Q: The target is a sulfurtransferase TusA family protein from Thalassotalea, and the binder is a nanobody. Every structure and every verdict on binding here is a computer prediction, with no laboratory measurement behind it. Residues are numbered sequentially along each chain.

Target sequence: MADFLVYDGRNDKCPLPLVTTKLLLKKLASGEKAVVHLKDPGSLADIPAWLQTQRVRICQKTNADASVTLTITKE

Starting binder sequence: QVQLQESGGGLVQAGGSLRLSCAGSGRAFSSYTIAWFRQAPGKEREFVSSINLSGGATVYRDSVKGRFTIARDNAANAVYLQMNSLKPEDTAVYYCAADSDYGDNEYWGQGTQVTVSS

The first candidate makes one edit to this starting design, T33S in CDR1. How does it fare?

A: T33S is predicted to be advantageous, so it becomes the incumbent. In the starting design, the binder's Thr33 rests against Leu23 on a target helix. Serine is smaller by one methyl group and makes only a slight contact with that leucine. Less contact would not normally suggest a gain, so the contacts leave this result unexplained.

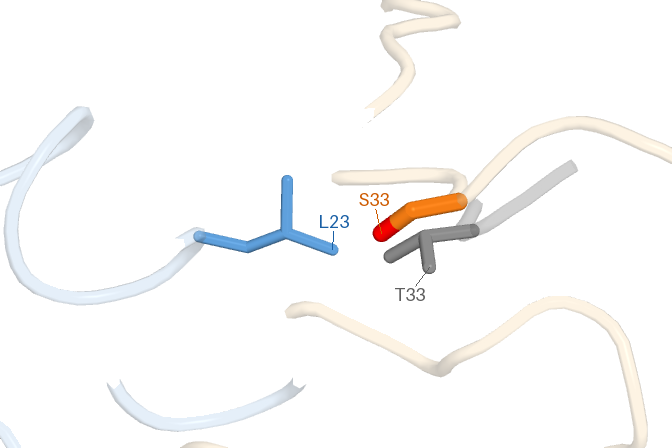
Close-up of T33S, with the old side chain in gray, the new one in orange and the target's Leu23 in blue. These views use one predicted model apiece and draw its polar contacts as dashes; only those that persist from model to model count as bonds in the text.

Q: With Ser33 in place, the next candidate is V59G, at the end of CDR2. What does removing that side chain do?

A: It is predicted to bind far worse, and the incumbent stays. Val59 of the binder sits against the target's Tyr7, on a strand, and Leu24, on a helix. Glycine has no side chain to offer either of them, and the model no longer places this residue with confidence. The likely reason is the loss of a hydrophobic contact that bridges two parts of the target.

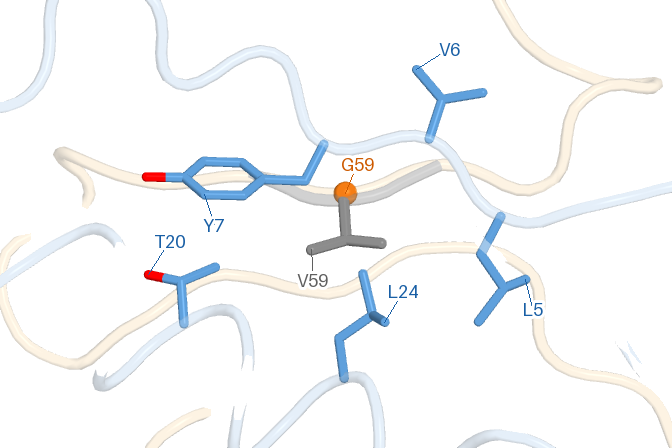
Close-up of V59G, the variant laid onto the earlier design's pose, with the target's Leu5, Val6, Tyr7, Thr20 and Leu24.

Q: Now three edits together: S31N + A35E in CDR1 and N52I in CDR2. What happens?

A: The trio is computed to be favorable, and all three edits are carried forward. Residue 31 has no steady contact with the target as serine or as asparagine. Ala35 also had none, whereas Glu35 forms a salt bridge with the target's Lys27. Asn52 only grazed Leu16, whereas Ile52 packs against Thr20 and Leu23 on the helix. The new charge pair and the new hydrophobic contact both make chemical sense, but this candidate cannot show how much each edit contributes.

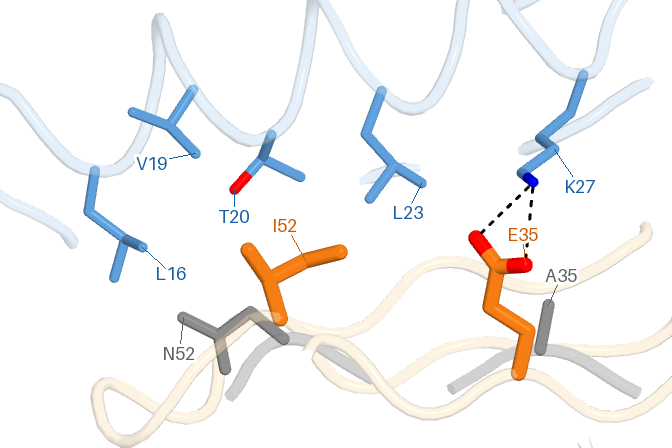
Close-up of N52I and A35E, with the target's Leu16, Val19, Thr20, Leu23 and Lys27.

Q: Next to Ile52 is Leu53, also in CDR2. How does L53W compare with the new incumbent?

A: By the score it is superior, and Trp53 joins the incumbent. The contacts do not say why. Leu53 made only a light contact with the target's Val19, and the larger, aromatic tryptophan has no steady target contact at all in this model.

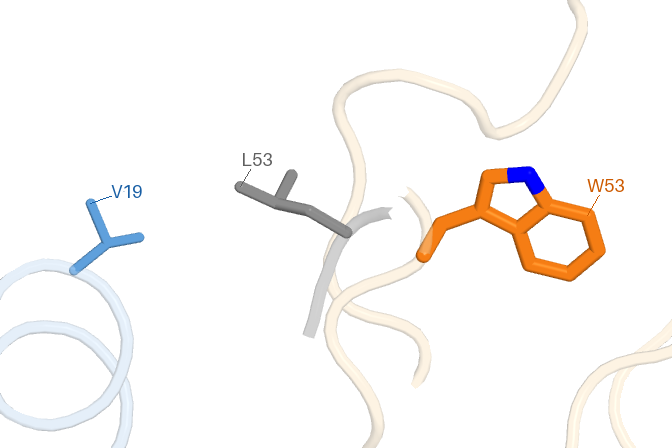
Close-up of L53W, with the target's Val19.

Q: The next candidate combines S33D in CDR1 with Y102H + G103R in CDR3. Does it improve on the incumbent?

A: No, this one is expected to be a weaker binder, and the incumbent is kept. Asp33 now packs on the target's Leu23, which Ser33 only brushed. Tyr102 and Gly103 each lightly touched Lys26, and their replacements lose that touch. Asp104 of the binder gains a salt bridge with Lys26, yet the candidate still falls behind. A charged aspartate against a leucine is a plausible cost, but with three edits made at once the blame cannot be assigned.

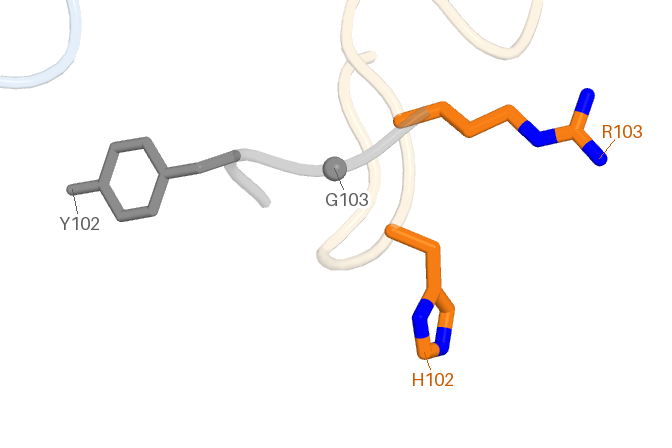
Close-up of Y102H and G103R, the old binder laid onto the new pose, with no target residue close enough to be drawn.

Q: Back in CDR2, A57V adds a little hydrophobic bulk. What is its effect?

A: A large loss: the edit is predicted to be strongly damaging and is dropped. Ala57 lies against the target's Tyr7, Leu16 and Thr20, and Val57 touches the same three residues. What changes is nearby, where Ile52 no longer packs on Thr20. One reading is that this spot is too tight for the extra bulk, which disturbs its surroundings.

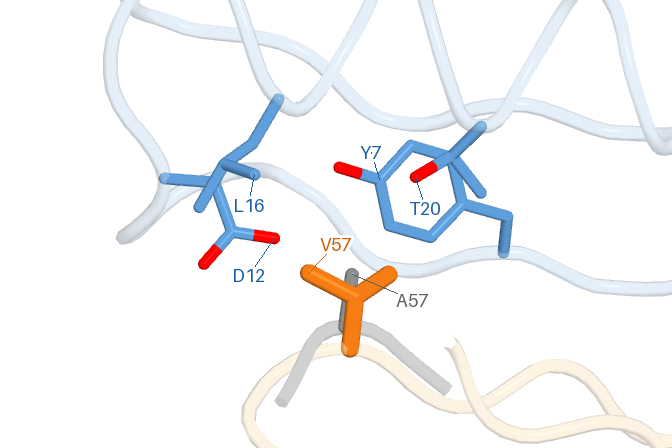
Close-up of A57V, with the target's Tyr7, Asp12, Leu16 and Thr20.

Q: What about G103K, a single edit in CDR3?

A: It is predicted to be tolerated, with essentially no change, so the incumbent stands. Gly103 barely meets the target's Lys26, and Lys103 makes no steady contact. Two positively charged lysines have no reason to attract each other, and so little contact was there before that little is lost.

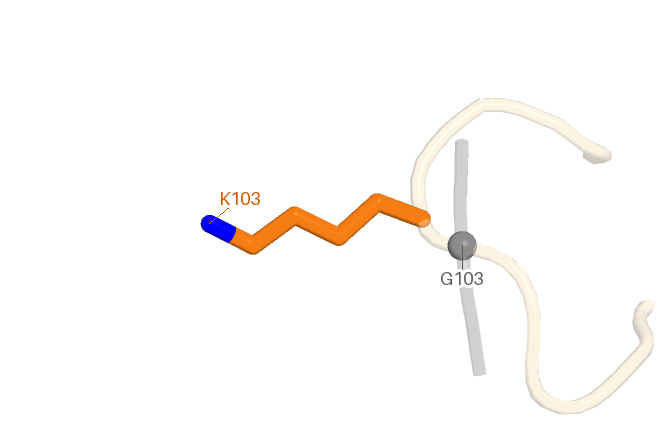
Close-up of G103K, with no target residue close enough to be drawn.

Q: Ile52 arrived as part of a trio. What if it is swapped for an aromatic residue, as in I52Y?

A: That swap is computed to be unfavorable, and Ile52 stays. In the incumbent, Ile52 packs on the target's Leu16, Thr20 and Leu23. Tyr52 keeps both leucines and adds Val19, but gives up Thr20. The number of neighbors is unchanged, so the fit may matter more: tyrosine is larger and carries a polar hydroxyl into a mostly greasy patch.

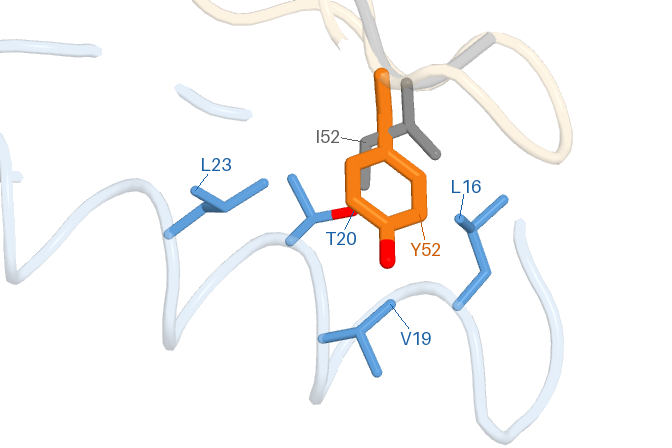
Close-up of I52Y, with the target's Leu16, Val19, Thr20 and Leu23.

Q: Glu35 came in with the same trio. What does E35Q, which removes its charge but keeps nearly the same size, reveal?

A: E35Q is predicted to bind worse than the incumbent, and the glutamate is retained. Gln35 still packs on the target's Lys27 but can no longer form a salt bridge with it. The binder's Asp99 also loses its salt bridge with Lys26. Because the two side chains are so alike in size, the result suggests that the negative charge itself is useful here.

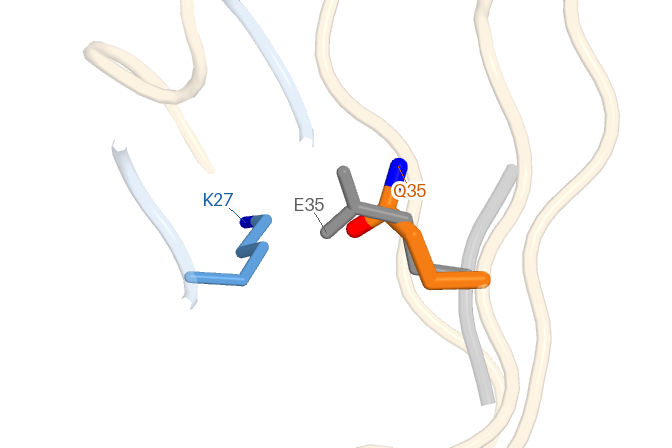
Close-up of E35Q, with the target's Lys27.

Q: The next candidate is T58M, between Ala57 and Val59. Does a longer, greasier side chain help?

A: There is no real difference by the score, and the incumbent remains. Both Thr58 and Met58 only skim the target's Val6, Tyr7 and Asp8. Trp53 gains packing on Val19, but that brings no predicted benefit. This side chain probably sits at the margin of the interface, where its identity matters little.

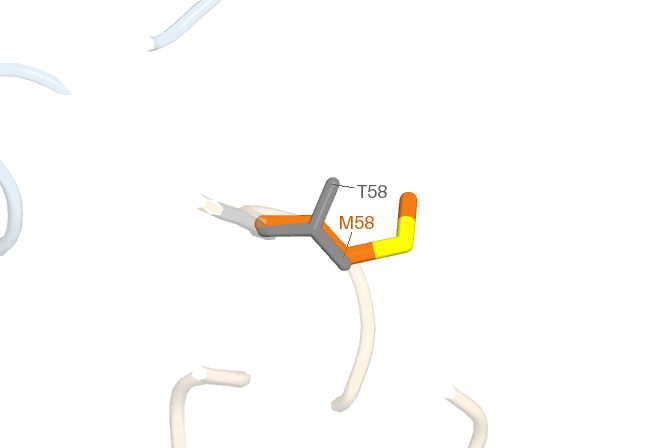
Close-up of T58M, with no target residue close enough to be drawn.

Q: Position 52 again, this time with I52H. How does histidine do?

A: It is inferior by the score, so isoleucine holds its place. His52 keeps only Leu16 of the three target residues that Ile52 packs on, losing Thr20 and Leu23. Histidine is more polar than isoleucine, which probably suits this hydrophobic stretch of helix less well.

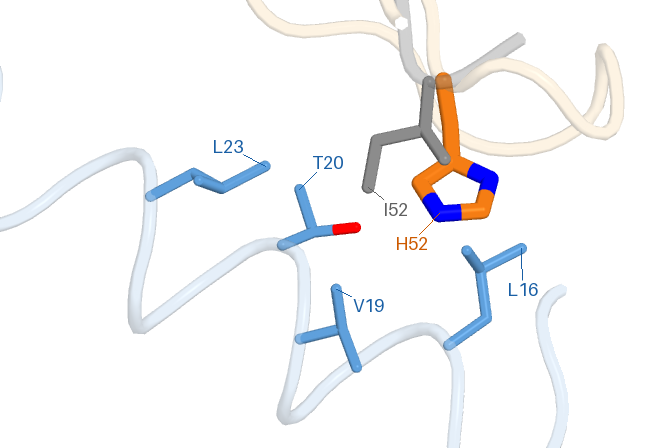
Close-up of I52H, with the target's Leu16, Val19, Thr20 and Leu23.

Q: Another combination: S33D in CDR1 with Y102N + E106D in CDR3. What is the outcome?

A: This candidate is expected to be a much weaker binder, and none of its edits is kept. Glu106 holds a salt bridge with the target's Lys27. Asp106 has the same charge on a shorter side chain and makes no steady contact. Asn102 loses the light touch on Lys26, while Asp33 packs on Leu23. The missing salt bridge is a likely contributor, though the three effects cannot be separated.

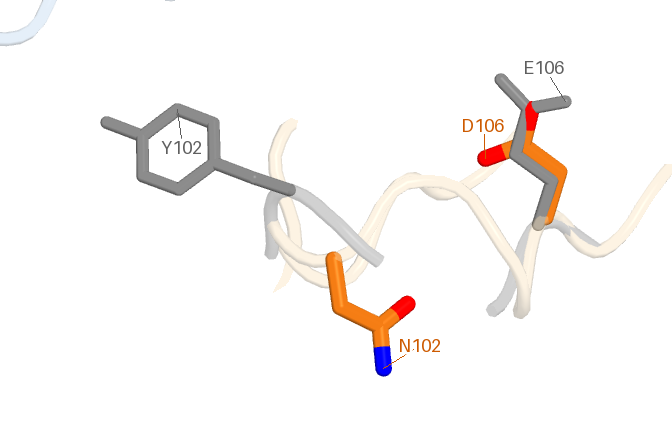
Close-up of Y102N and E106D, the old binder laid onto the new pose, with no target residue close enough to be drawn.

Q: D101K reverses a charge in CDR3. Does that matter?

A: Hardly: the candidate ranks level with the incumbent, which stays. Asp101 only lightly touches the target's Leu23 and Lys26, and Lys101 keeps just the touch on Leu23. Elsewhere, Trp53 gains packing on Val19 and Leu23 while Ile52 loses Thr20. Asp101 forms no salt bridge in the incumbent, which may be why reversing its charge costs so little.

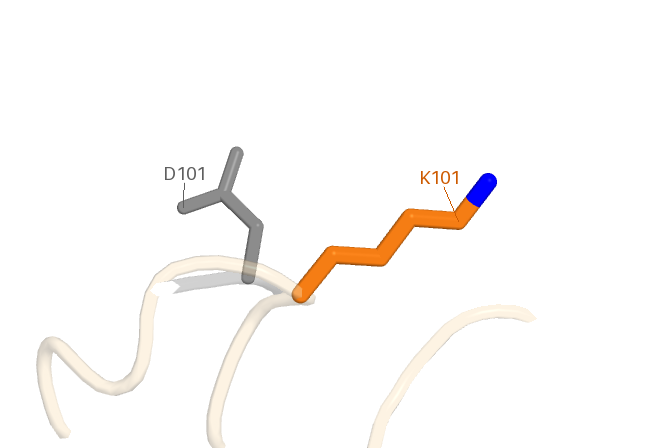
Close-up of D101K, with no target residue close enough to be drawn.

Q: Next, three CDR3 edits at once: D99S + D101S + G103A. How do they fare?

A: Together they are predicted to be damaging, and the incumbent is unchanged. Asp99 forms salt bridges with the target's Lys26 and Lys27, and uncharged Ser99 only grazes Lys27. Ser101 and Ala103 keep the faint contacts of the residues they replace. That makes the lost charge at 99 the likeliest cause, although D99S is not tested alone.

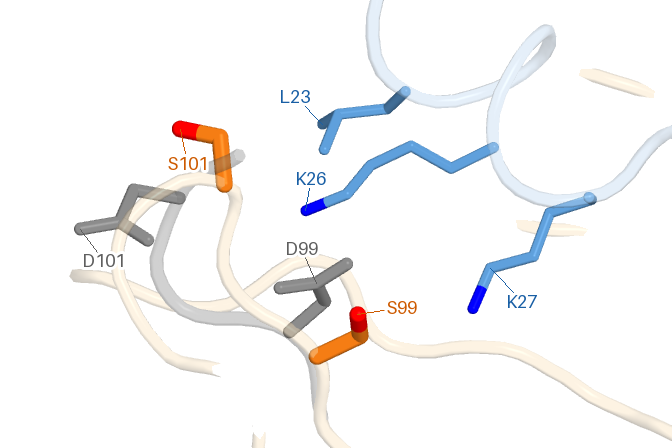
Close-up of D99S and D101S, with the target's Leu23, Lys26 and Lys27.

Q: V59M keeps position 59 hydrophobic but makes it longer. Is that enough?

A: No, it is predicted to bind far worse, and Val59 stays. Met59 packs on the target's Thr20, Leu23 and Leu24 but leaves Tyr7, and Asp99 loses its salt bridge with Lys26. Since glycine also fails here, the site seems to need a hydrophobic side chain of about valine's size.

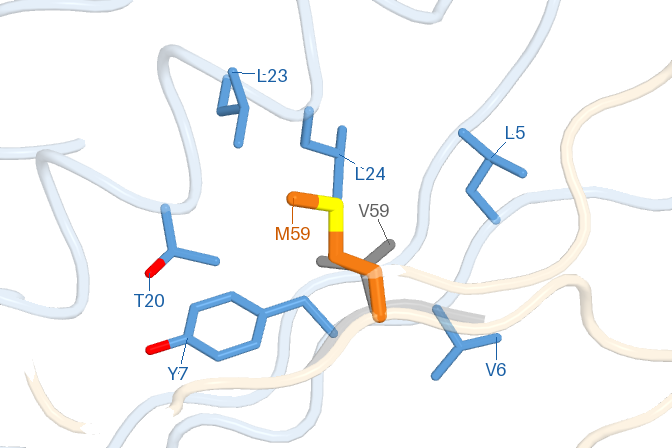
Close-up of V59M, with the target's Leu5, Val6, Tyr7, Thr20, Leu23 and Leu24.

Q: And D101Q, which removes the charge at 101 instead of reversing it?

A: It is predicted to be neutral, so the incumbent is kept. Gln101 loses the faint touches on Leu23 and Lys26, and Trp53 gains packing on Val19. Neither change shifts the prediction noticeably, in keeping with a minor role for this side chain.

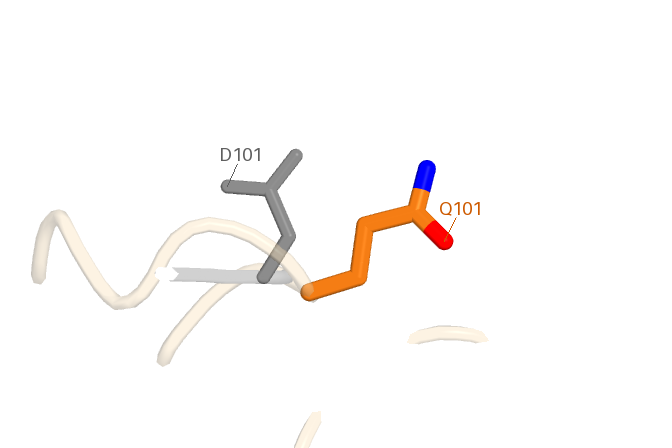
Close-up of D101Q, with no target residue close enough to be drawn.

Q: Which design ends up best overall?

A: The one carrying T33S + S31N + A35E + N52I + L53W, which is predicted to bind far better than the starting design.

Final binder sequence: QVQLQESGGGLVQAGGSLRLSCAGSGRAFSNYSIEWFRQAPGKEREFVSSIIWSGGATVYRDSVKGRFTIARDNAANAVYLQMNSLKPEDTAVYYCAADSDYGDNEYWGQGTQVTVSS

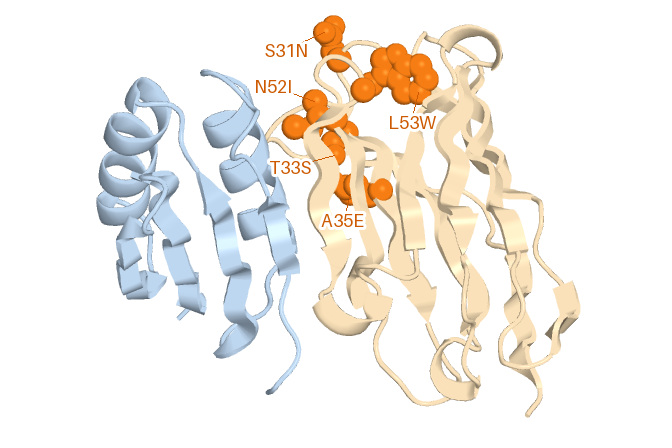
The whole final complex, with the target in pale blue, the binder in pale orange and the side chains that differ from the start as orange spheres.

Q: So what does this target want from a binder?

A: The predictions favor negative charge facing the target's Lys26 and Lys27. Glu35 has the clearest support, since glutamine is worse there; Asp99 and Glu106 look important too, but were changed only alongside other residues. Against the helix residues Leu16, Thr20 and Leu23, position 52 favors isoleucine over tyrosine or histidine. Position 59 wants valine, neither glycine nor methionine, and position 57 wants a small alanine.

The binder's framework supplies contacts that no edit tested: backbone hydrogen bonds from Tyr60, Asp62 and Ser63 to the target's Val6, Phe4 and Asp3, a salt bridge from Arg61 to Asp3, and Phe47 packing on Leu5 and Lys27. Keeping them is the cautious choice.

Positions 58, 101 and 103 tolerate the single edits tried, so they offer little to gain or lose. Serine at 33 and tryptophan at 53 are favored for reasons the contacts do not reveal, and aspartate at 33 appears only in losing combinations. Above all, avoid extra bulk at 57, a poor fit at 59 and the loss of negative charge near the two lysines.